Lecture notes: designing a small binder for a sulfatase surface

The target is a sulfatase, possibly one domain of it, and the binder is a single chain of 81 residues. The site poses a mixed chemical problem. Part of it is helical and rich in leucine, a greasy surface that rewards nonpolar side chains shielded from water. Beside it runs a loop with prolines and valines, which is nonpolar but rigid and offers few side-chain hydrogen-bonding groups. Arginines are scattered around both, so charge matters as well. A binder must cover the greasy parts without placing polar groups where they lose water and gain nothing.

Structures and outcomes alike are computed by a prediction model; nothing here was measured in a laboratory.

The target sequence is: MYGLEELREALSNPHLVLRELNRAYHRRLYTRPYNTAGIDVFEADWDNLVILDACRYDVFCEHTDFEGVETRTSRGGATPEFVRGNFTGKQRHDVVYATANTWYFELEDEIDAEVHAALYAPDRDPEVLTEKALDAAEEYPNKRLAVHYIPPHHPFKGPTADEHFPSYEDQSDALFERIQRGDLDIDDETLRQAYVENLEWVLPEVERLLSELDGKTVVTADHGELLGDRTAPVPVRDYGHHVGLYVDQLVEVPWYESTNGSRRRIVPEEPDTDVTDVEKESVEQRLEELGYR

The starting binder sequence is: MSEFQKLYKEAMEEYKKTLAEVNELLKEKGENLFPEITDSFFFGDSDSDSDSSDEDYLVFYLILSLFVAYLKIYKEELENQ

The starting binder is the first baseline. The model gives it no reliable placement on the target, so its contacts cannot be described. Each design below is compared with the baseline of its moment, and its substitutions carry forward only if it becomes the new baseline.

The first design is P35W + I37W, in the loop between the binder's first two helices. Both substitutions replace a compact nonpolar residue with a large aromatic one. What Pro35 and Ile37 touched is unknown. The pair is predicted to be damaging, and the baseline stays as it was. Trp35 and Trp37 have no dependable placement either, so the contacts offer no explanation.

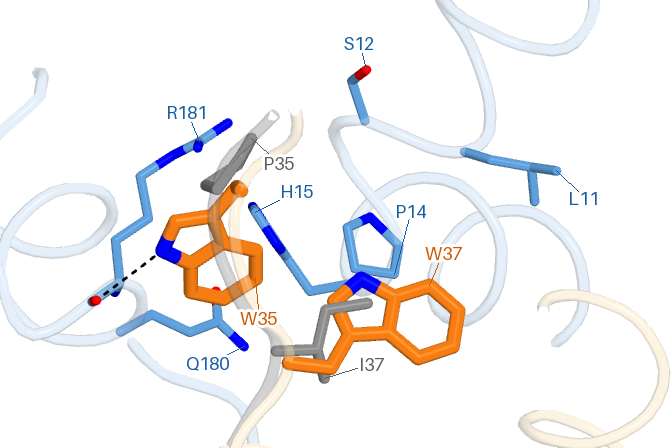
Close-up of P35W + I37W with the old binder laid onto the new pose, old side chains gray, new ones orange, and target residues including Leu11, Pro14, His15 and Arg181 blue. Here and below, any dashes link polar atoms that lie close in one sampled model; the discussion ignores those that don't recur across predictions.

The next design is F4Y + L58E. Position 4 lies in the first helix and position 58 in the third. Tyrosine adds a hydroxyl to an aromatic ring, while glutamate swaps a greasy side chain for a negative charge. The old contacts are again unknown. The pair is predicted to be advantageous and becomes the new baseline. The binder now has a usable predicted placement, in which Glu58 rests against the target's Leu4 and Tyr4 has no lasting contact with the target. A charged group beside a leucine is no obvious gain, so the contacts leave the improvement unexplained, and the two substitutions cannot be credited separately.

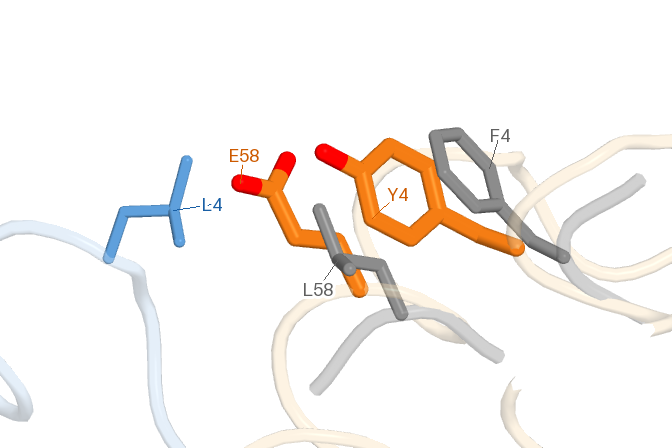
Close-up of F4Y + L58E, with the target's Leu4 drawn.

With a placement in hand, the loop can be read. In the baseline, the binder's Phe34 lies against the target's Thr231, Ala232, Pro233 and Pro235, and its neighbor Pro35 meets Tyr25 and Pro233. The design F34W + P35D enlarges the first side chain and makes the second negatively charged. It is predicted to be strongly damaging, and the baseline is kept. The model no longer places either residue reliably. A charge in this largely nonpolar spot may be part of the trouble, but the pair cannot show which substitution does the harm.

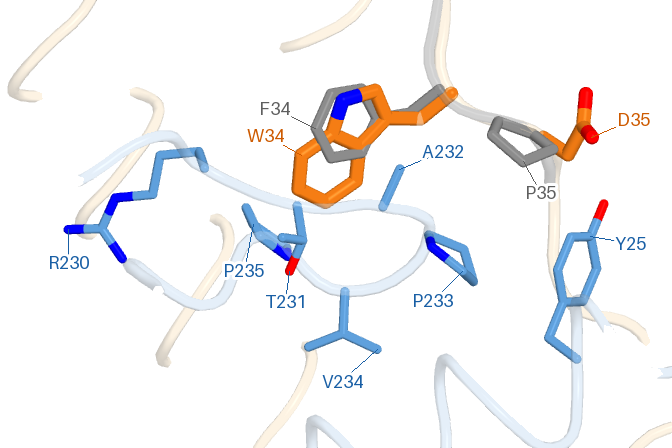
Close-up of F34W + P35D, the variant laid onto the earlier design's pose, with target residues including Tyr25, Thr231, Pro233 and Pro235.

The design E58I + Y70L works on the third helix. Glu58 touches the target's Leu4, and Tyr70 covers Leu18, Pro235 and Val236. Both new side chains are purely nonpolar, and leucine lacks tyrosine's ring. The model predicts this pair to be damaging, so neither substitution is kept. The binder settles in a different pose, where Leu70 meets Leu7 and Leu11 and Ile58 makes no lasting contact. Losing the broad aromatic surface at position 70 may contribute, though the pair does not isolate it.

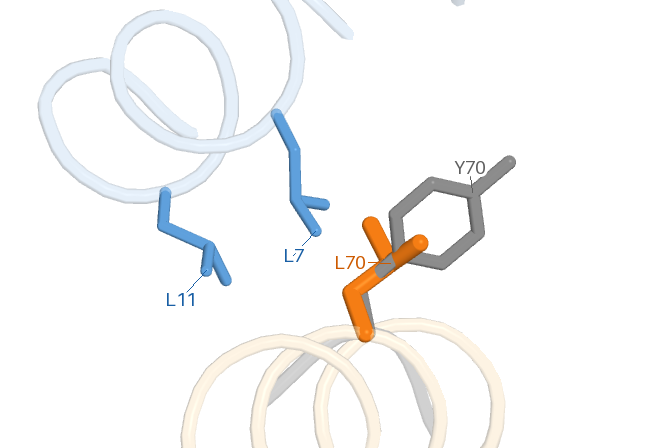
Close-up of Y70L, the old binder laid onto the new pose, with the target's Leu7 and Leu11.

One helical turn beyond position 58, Leu62 only grazes the target's Leu4 and Leu7. The design L62Q keeps a side chain of similar length but makes it polar. It is predicted to be advantageous, and Gln62 enters the baseline. Its side chain now lies against Leu11. Perhaps a polar residue suits a position where the greasy one was making so little contact.

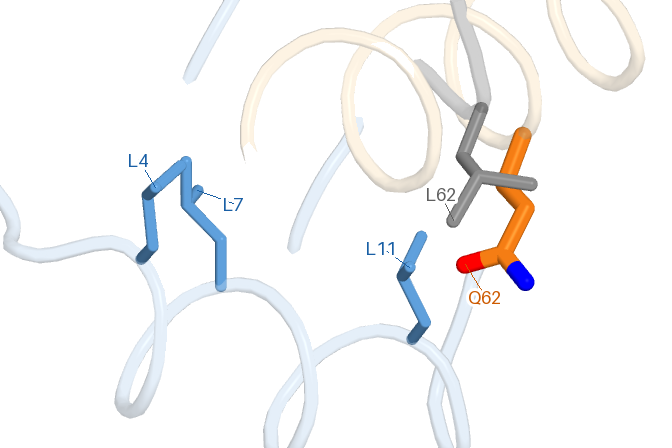
Close-up of L62Q, with the target's Leu4, Leu7 and Leu11.

The design F34W tests that loop substitution by itself. Phe34 still covers Thr231, Ala232, Pro233 and Pro235, and tryptophan would offer a larger ring system. The outcome is predicted to be strongly damaging, and Phe34 remains. No reliable placement survives. Since both residues are aromatic, size is the likelier problem: the bulkier side chain may not fit where phenylalanine does.

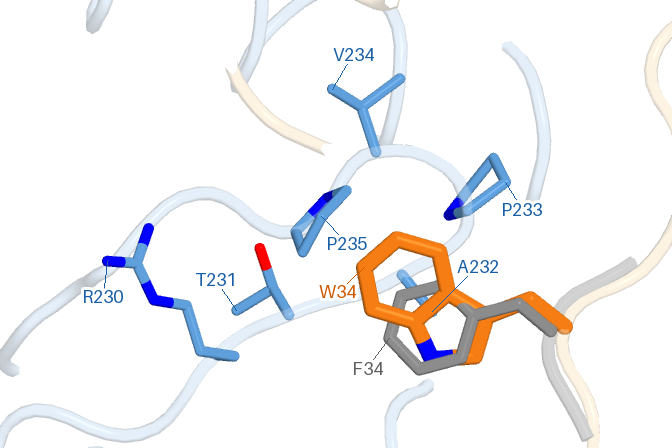
Close-up of F34W, the variant laid onto the earlier design's pose, with target residues including Thr231, Ala232, Pro233 and Pro235.

On the third helix, the binder's Leu71 packs against the target's Pro235. The design L71I exchanges it for an isomer, equally nonpolar and with the same number of atoms, but branched closer to the backbone. This small change is predicted to be strongly damaging, and the baseline is unchanged. The placement becomes unreliable, so there are no new contacts to compare. Neither polarity nor bulk explains the result; the difference in shape is the remaining suspect.

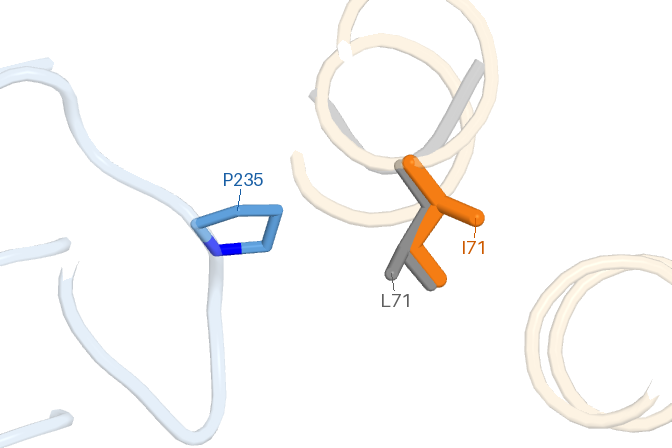
Close-up of L71I, the variant laid onto the earlier design's pose, with the target's Pro235.

The design E36Y + I37L returns to the loop. Glu36 has no lasting contact with the target, whereas Ile37 sits on Pro233. The first substitution trades a charge for an aromatic ring, and the second is another exchange of isomers. Together they are predicted to be strongly damaging and are not carried forward. Neither new residue is placed with confidence, and the contacts do not say which one matters more.

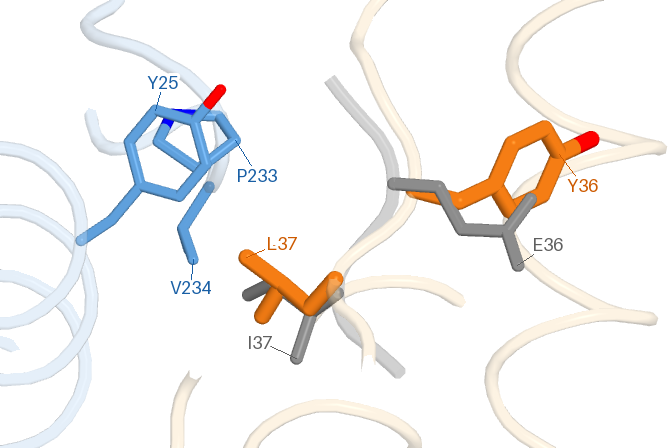
Close-up of E36Y + I37L, with the target's Tyr25, Pro233 and Val234.

The design F34G removes the side chain that covers Thr231, Ala232, Pro233 and Pro235. It is predicted to be strongly damaging, so the phenylalanine stays. The model finds no dependable placement. The simplest inference is that glycine, having no side chain, cannot supply the nonpolar cover that Phe34 provides.

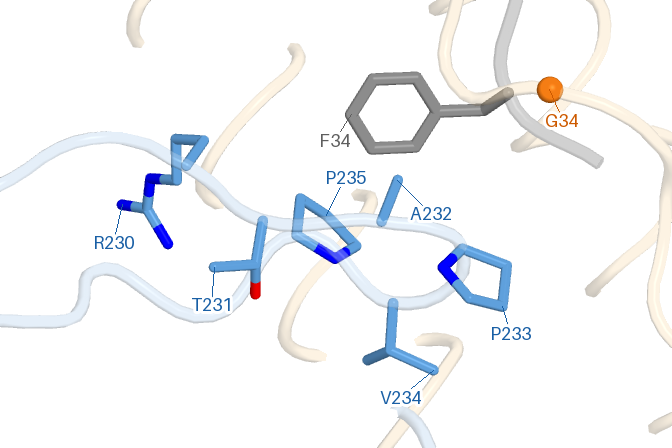
Close-up of F34G, with target residues including Thr231, Ala232, Pro233 and Pro235.

In the second helix, Phe41 fills a nonpolar area formed by the target's Leu21, Ala24, Tyr25 and Leu29. In the third, Phe60 makes only slight contact with Leu4. The design F41M + F60K replaces the first with a flexible nonpolar chain and the second with a positive charge. It is predicted to be damaging, and both phenylalanines are retained. The pose shifts: Met41 meets His15 while its backbone hydrogen-bonds to the backbone of Arg237, and Lys60 lies against Pro235. Loss of the aromatic ring at position 41 may play a part, but the pair leaves that open.

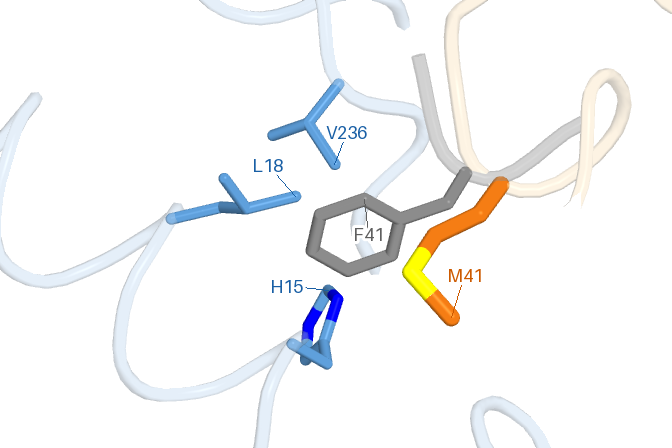
Close-up of F41M, the old binder laid onto the new pose, with the target's His15, Leu18 and Val236.

The binder's Phe67, on the third helix, touches the target's Leu18, Leu21 and Val234. The design F67M puts a slimmer, more flexible nonpolar side chain there. It is predicted to be strongly advantageous and becomes the new baseline. Yet Met67 keeps only the contact with Val234. Elsewhere, Asn32 loses a hydrogen bond to Asp248, and Tyr70 loses its contact with Pro235. The visible contacts shrink while the prediction improves, so they do not explain this gain.

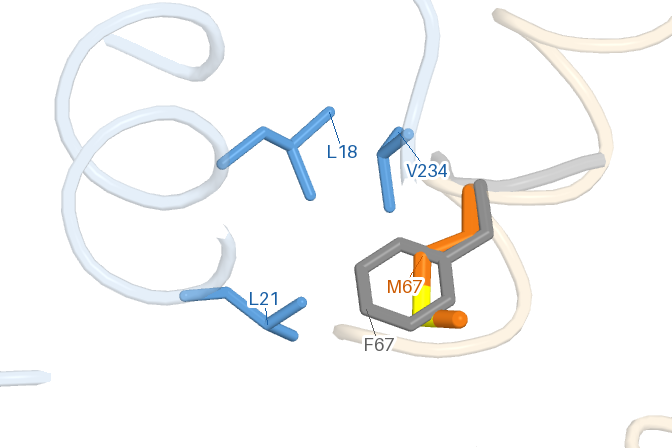
Close-up of F67M, with the target's Leu18, Leu21 and Val234.

The design F41W considers position 41 alone. Phe41 still packs among Leu21, Ala24, Tyr25 and Leu29, and tryptophan keeps the aromatic character while adding bulk. It is predicted to be damaging, and the baseline keeps Phe41. Trp41 holds on to Ala24, Tyr25 and Leu29 but loses Leu21. The larger ring system probably fits this area less well.

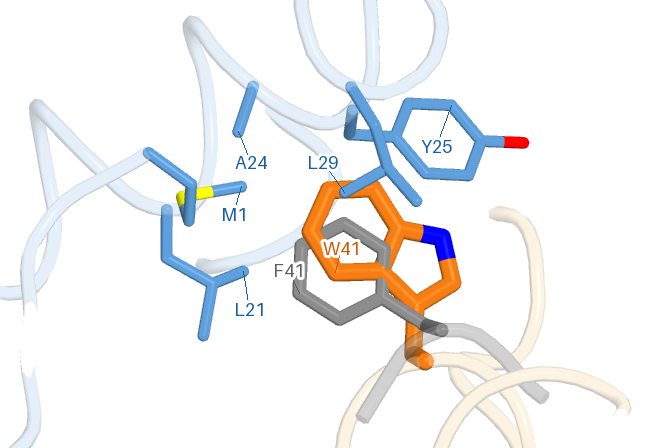
Close-up of F41W, with target residues including Leu21, Ala24, Tyr25 and Leu29.

At position 62, the baseline's Gln62 rests against Leu11. The design Q62E keeps nearly the same size and adds a negative charge. It is predicted to be tolerated, with essentially no change, and the baseline retains glutamine. Glu62 makes only light contact with Leu7 and Leu11. Both side chains are polar and similar in size, which may be why the model barely separates them.

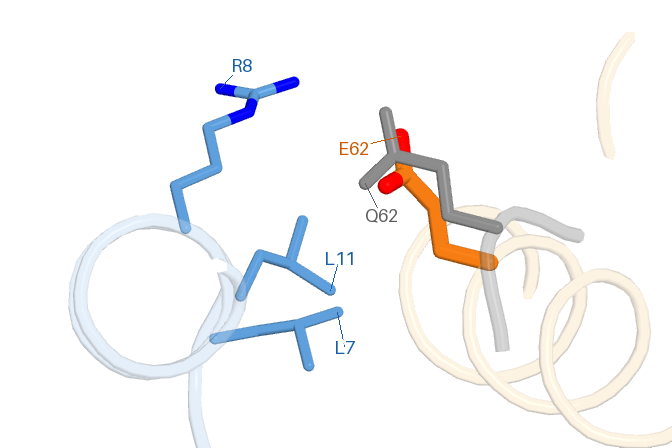
Close-up of Q62E, with the target's Leu7, Arg8 and Leu11.

The design F34H gives the loop a smaller, more polar ring in place of the one covering Thr231, Ala232, Pro233 and Pro235. It is predicted to be strongly damaging, and Phe34 stays. His34 still touches Ala232, Pro233 and Pro235, and its side chain hydrogen-bonds to the backbone of Pro233, but the contact with Thr231 is gone. Elsewhere, Gln62 no longer packs on Leu11. The added hydrogen bond apparently does not make up for a more polar ring in a mostly nonpolar place.

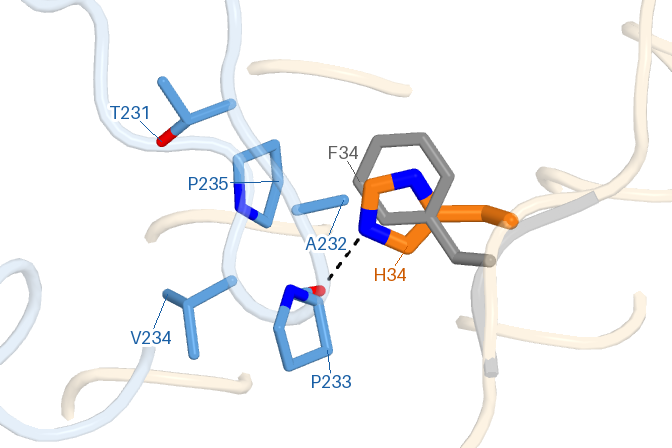
Close-up of F34H, with target residues including Thr231, Ala232, Pro233 and Pro235.

The overall best is therefore the baseline carrying F4Y + L58E + L62Q + F67M. It is predicted to be far better than the starting binder, with a confident interface.

The final binder sequence is: MSEYQKLYKEAMEEYKKTLAEVNELLKEKGENLFPEITDSFFFGDSDSDSDSSDEDYEVFYQILSLMVAYLKIYKEELENQ

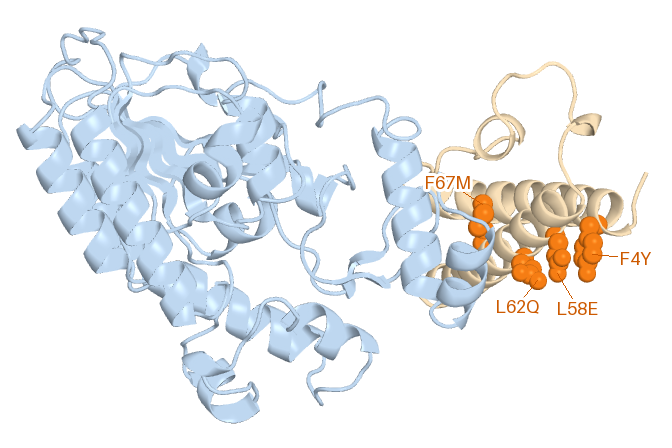
The whole final complex, with the target pale blue, the binder pale orange, and the side chains that differ from the start shown as orange spheres.

What does this target want from a binder? For the loop from Thr231 to Pro235, the predictions favor phenylalanine at position 34: tryptophan, glycine and histidine each fail badly there on their own. Pro35 and Ile37 add nonpolar contact with Pro233, and designs changing them do poorly, though always in pairs. Leu71, against Pro235, does not accept even isoleucine.

For the greasy patch of Leu21, Ala24, Tyr25 and Leu29, the predictions favor phenylalanine at position 41. Tryptophan is worse, and methionine fares badly in a pair. Tyr70, over Leu18 and Val236, looks worth keeping, with the same caution about paired evidence. Methionine is preferred to phenylalanine at position 67, for reasons the contacts do not reveal. At position 62, a polar side chain is favored over leucine, with or without a charge.

Around these sit contacts that no design tested: modelled salt bridges from Glu55 to Arg8 and from Glu77 to Arg230, and nonpolar packing by Val59 on Leu7 and by Leu66 on Pro14 and Leu18. They make chemical sense and are reasonable to keep. Above all, the predictions advise against enlarging, removing or polarizing the ring at position 34, and against assuming that a larger aromatic residue or an extra hydrogen bond must improve the fit.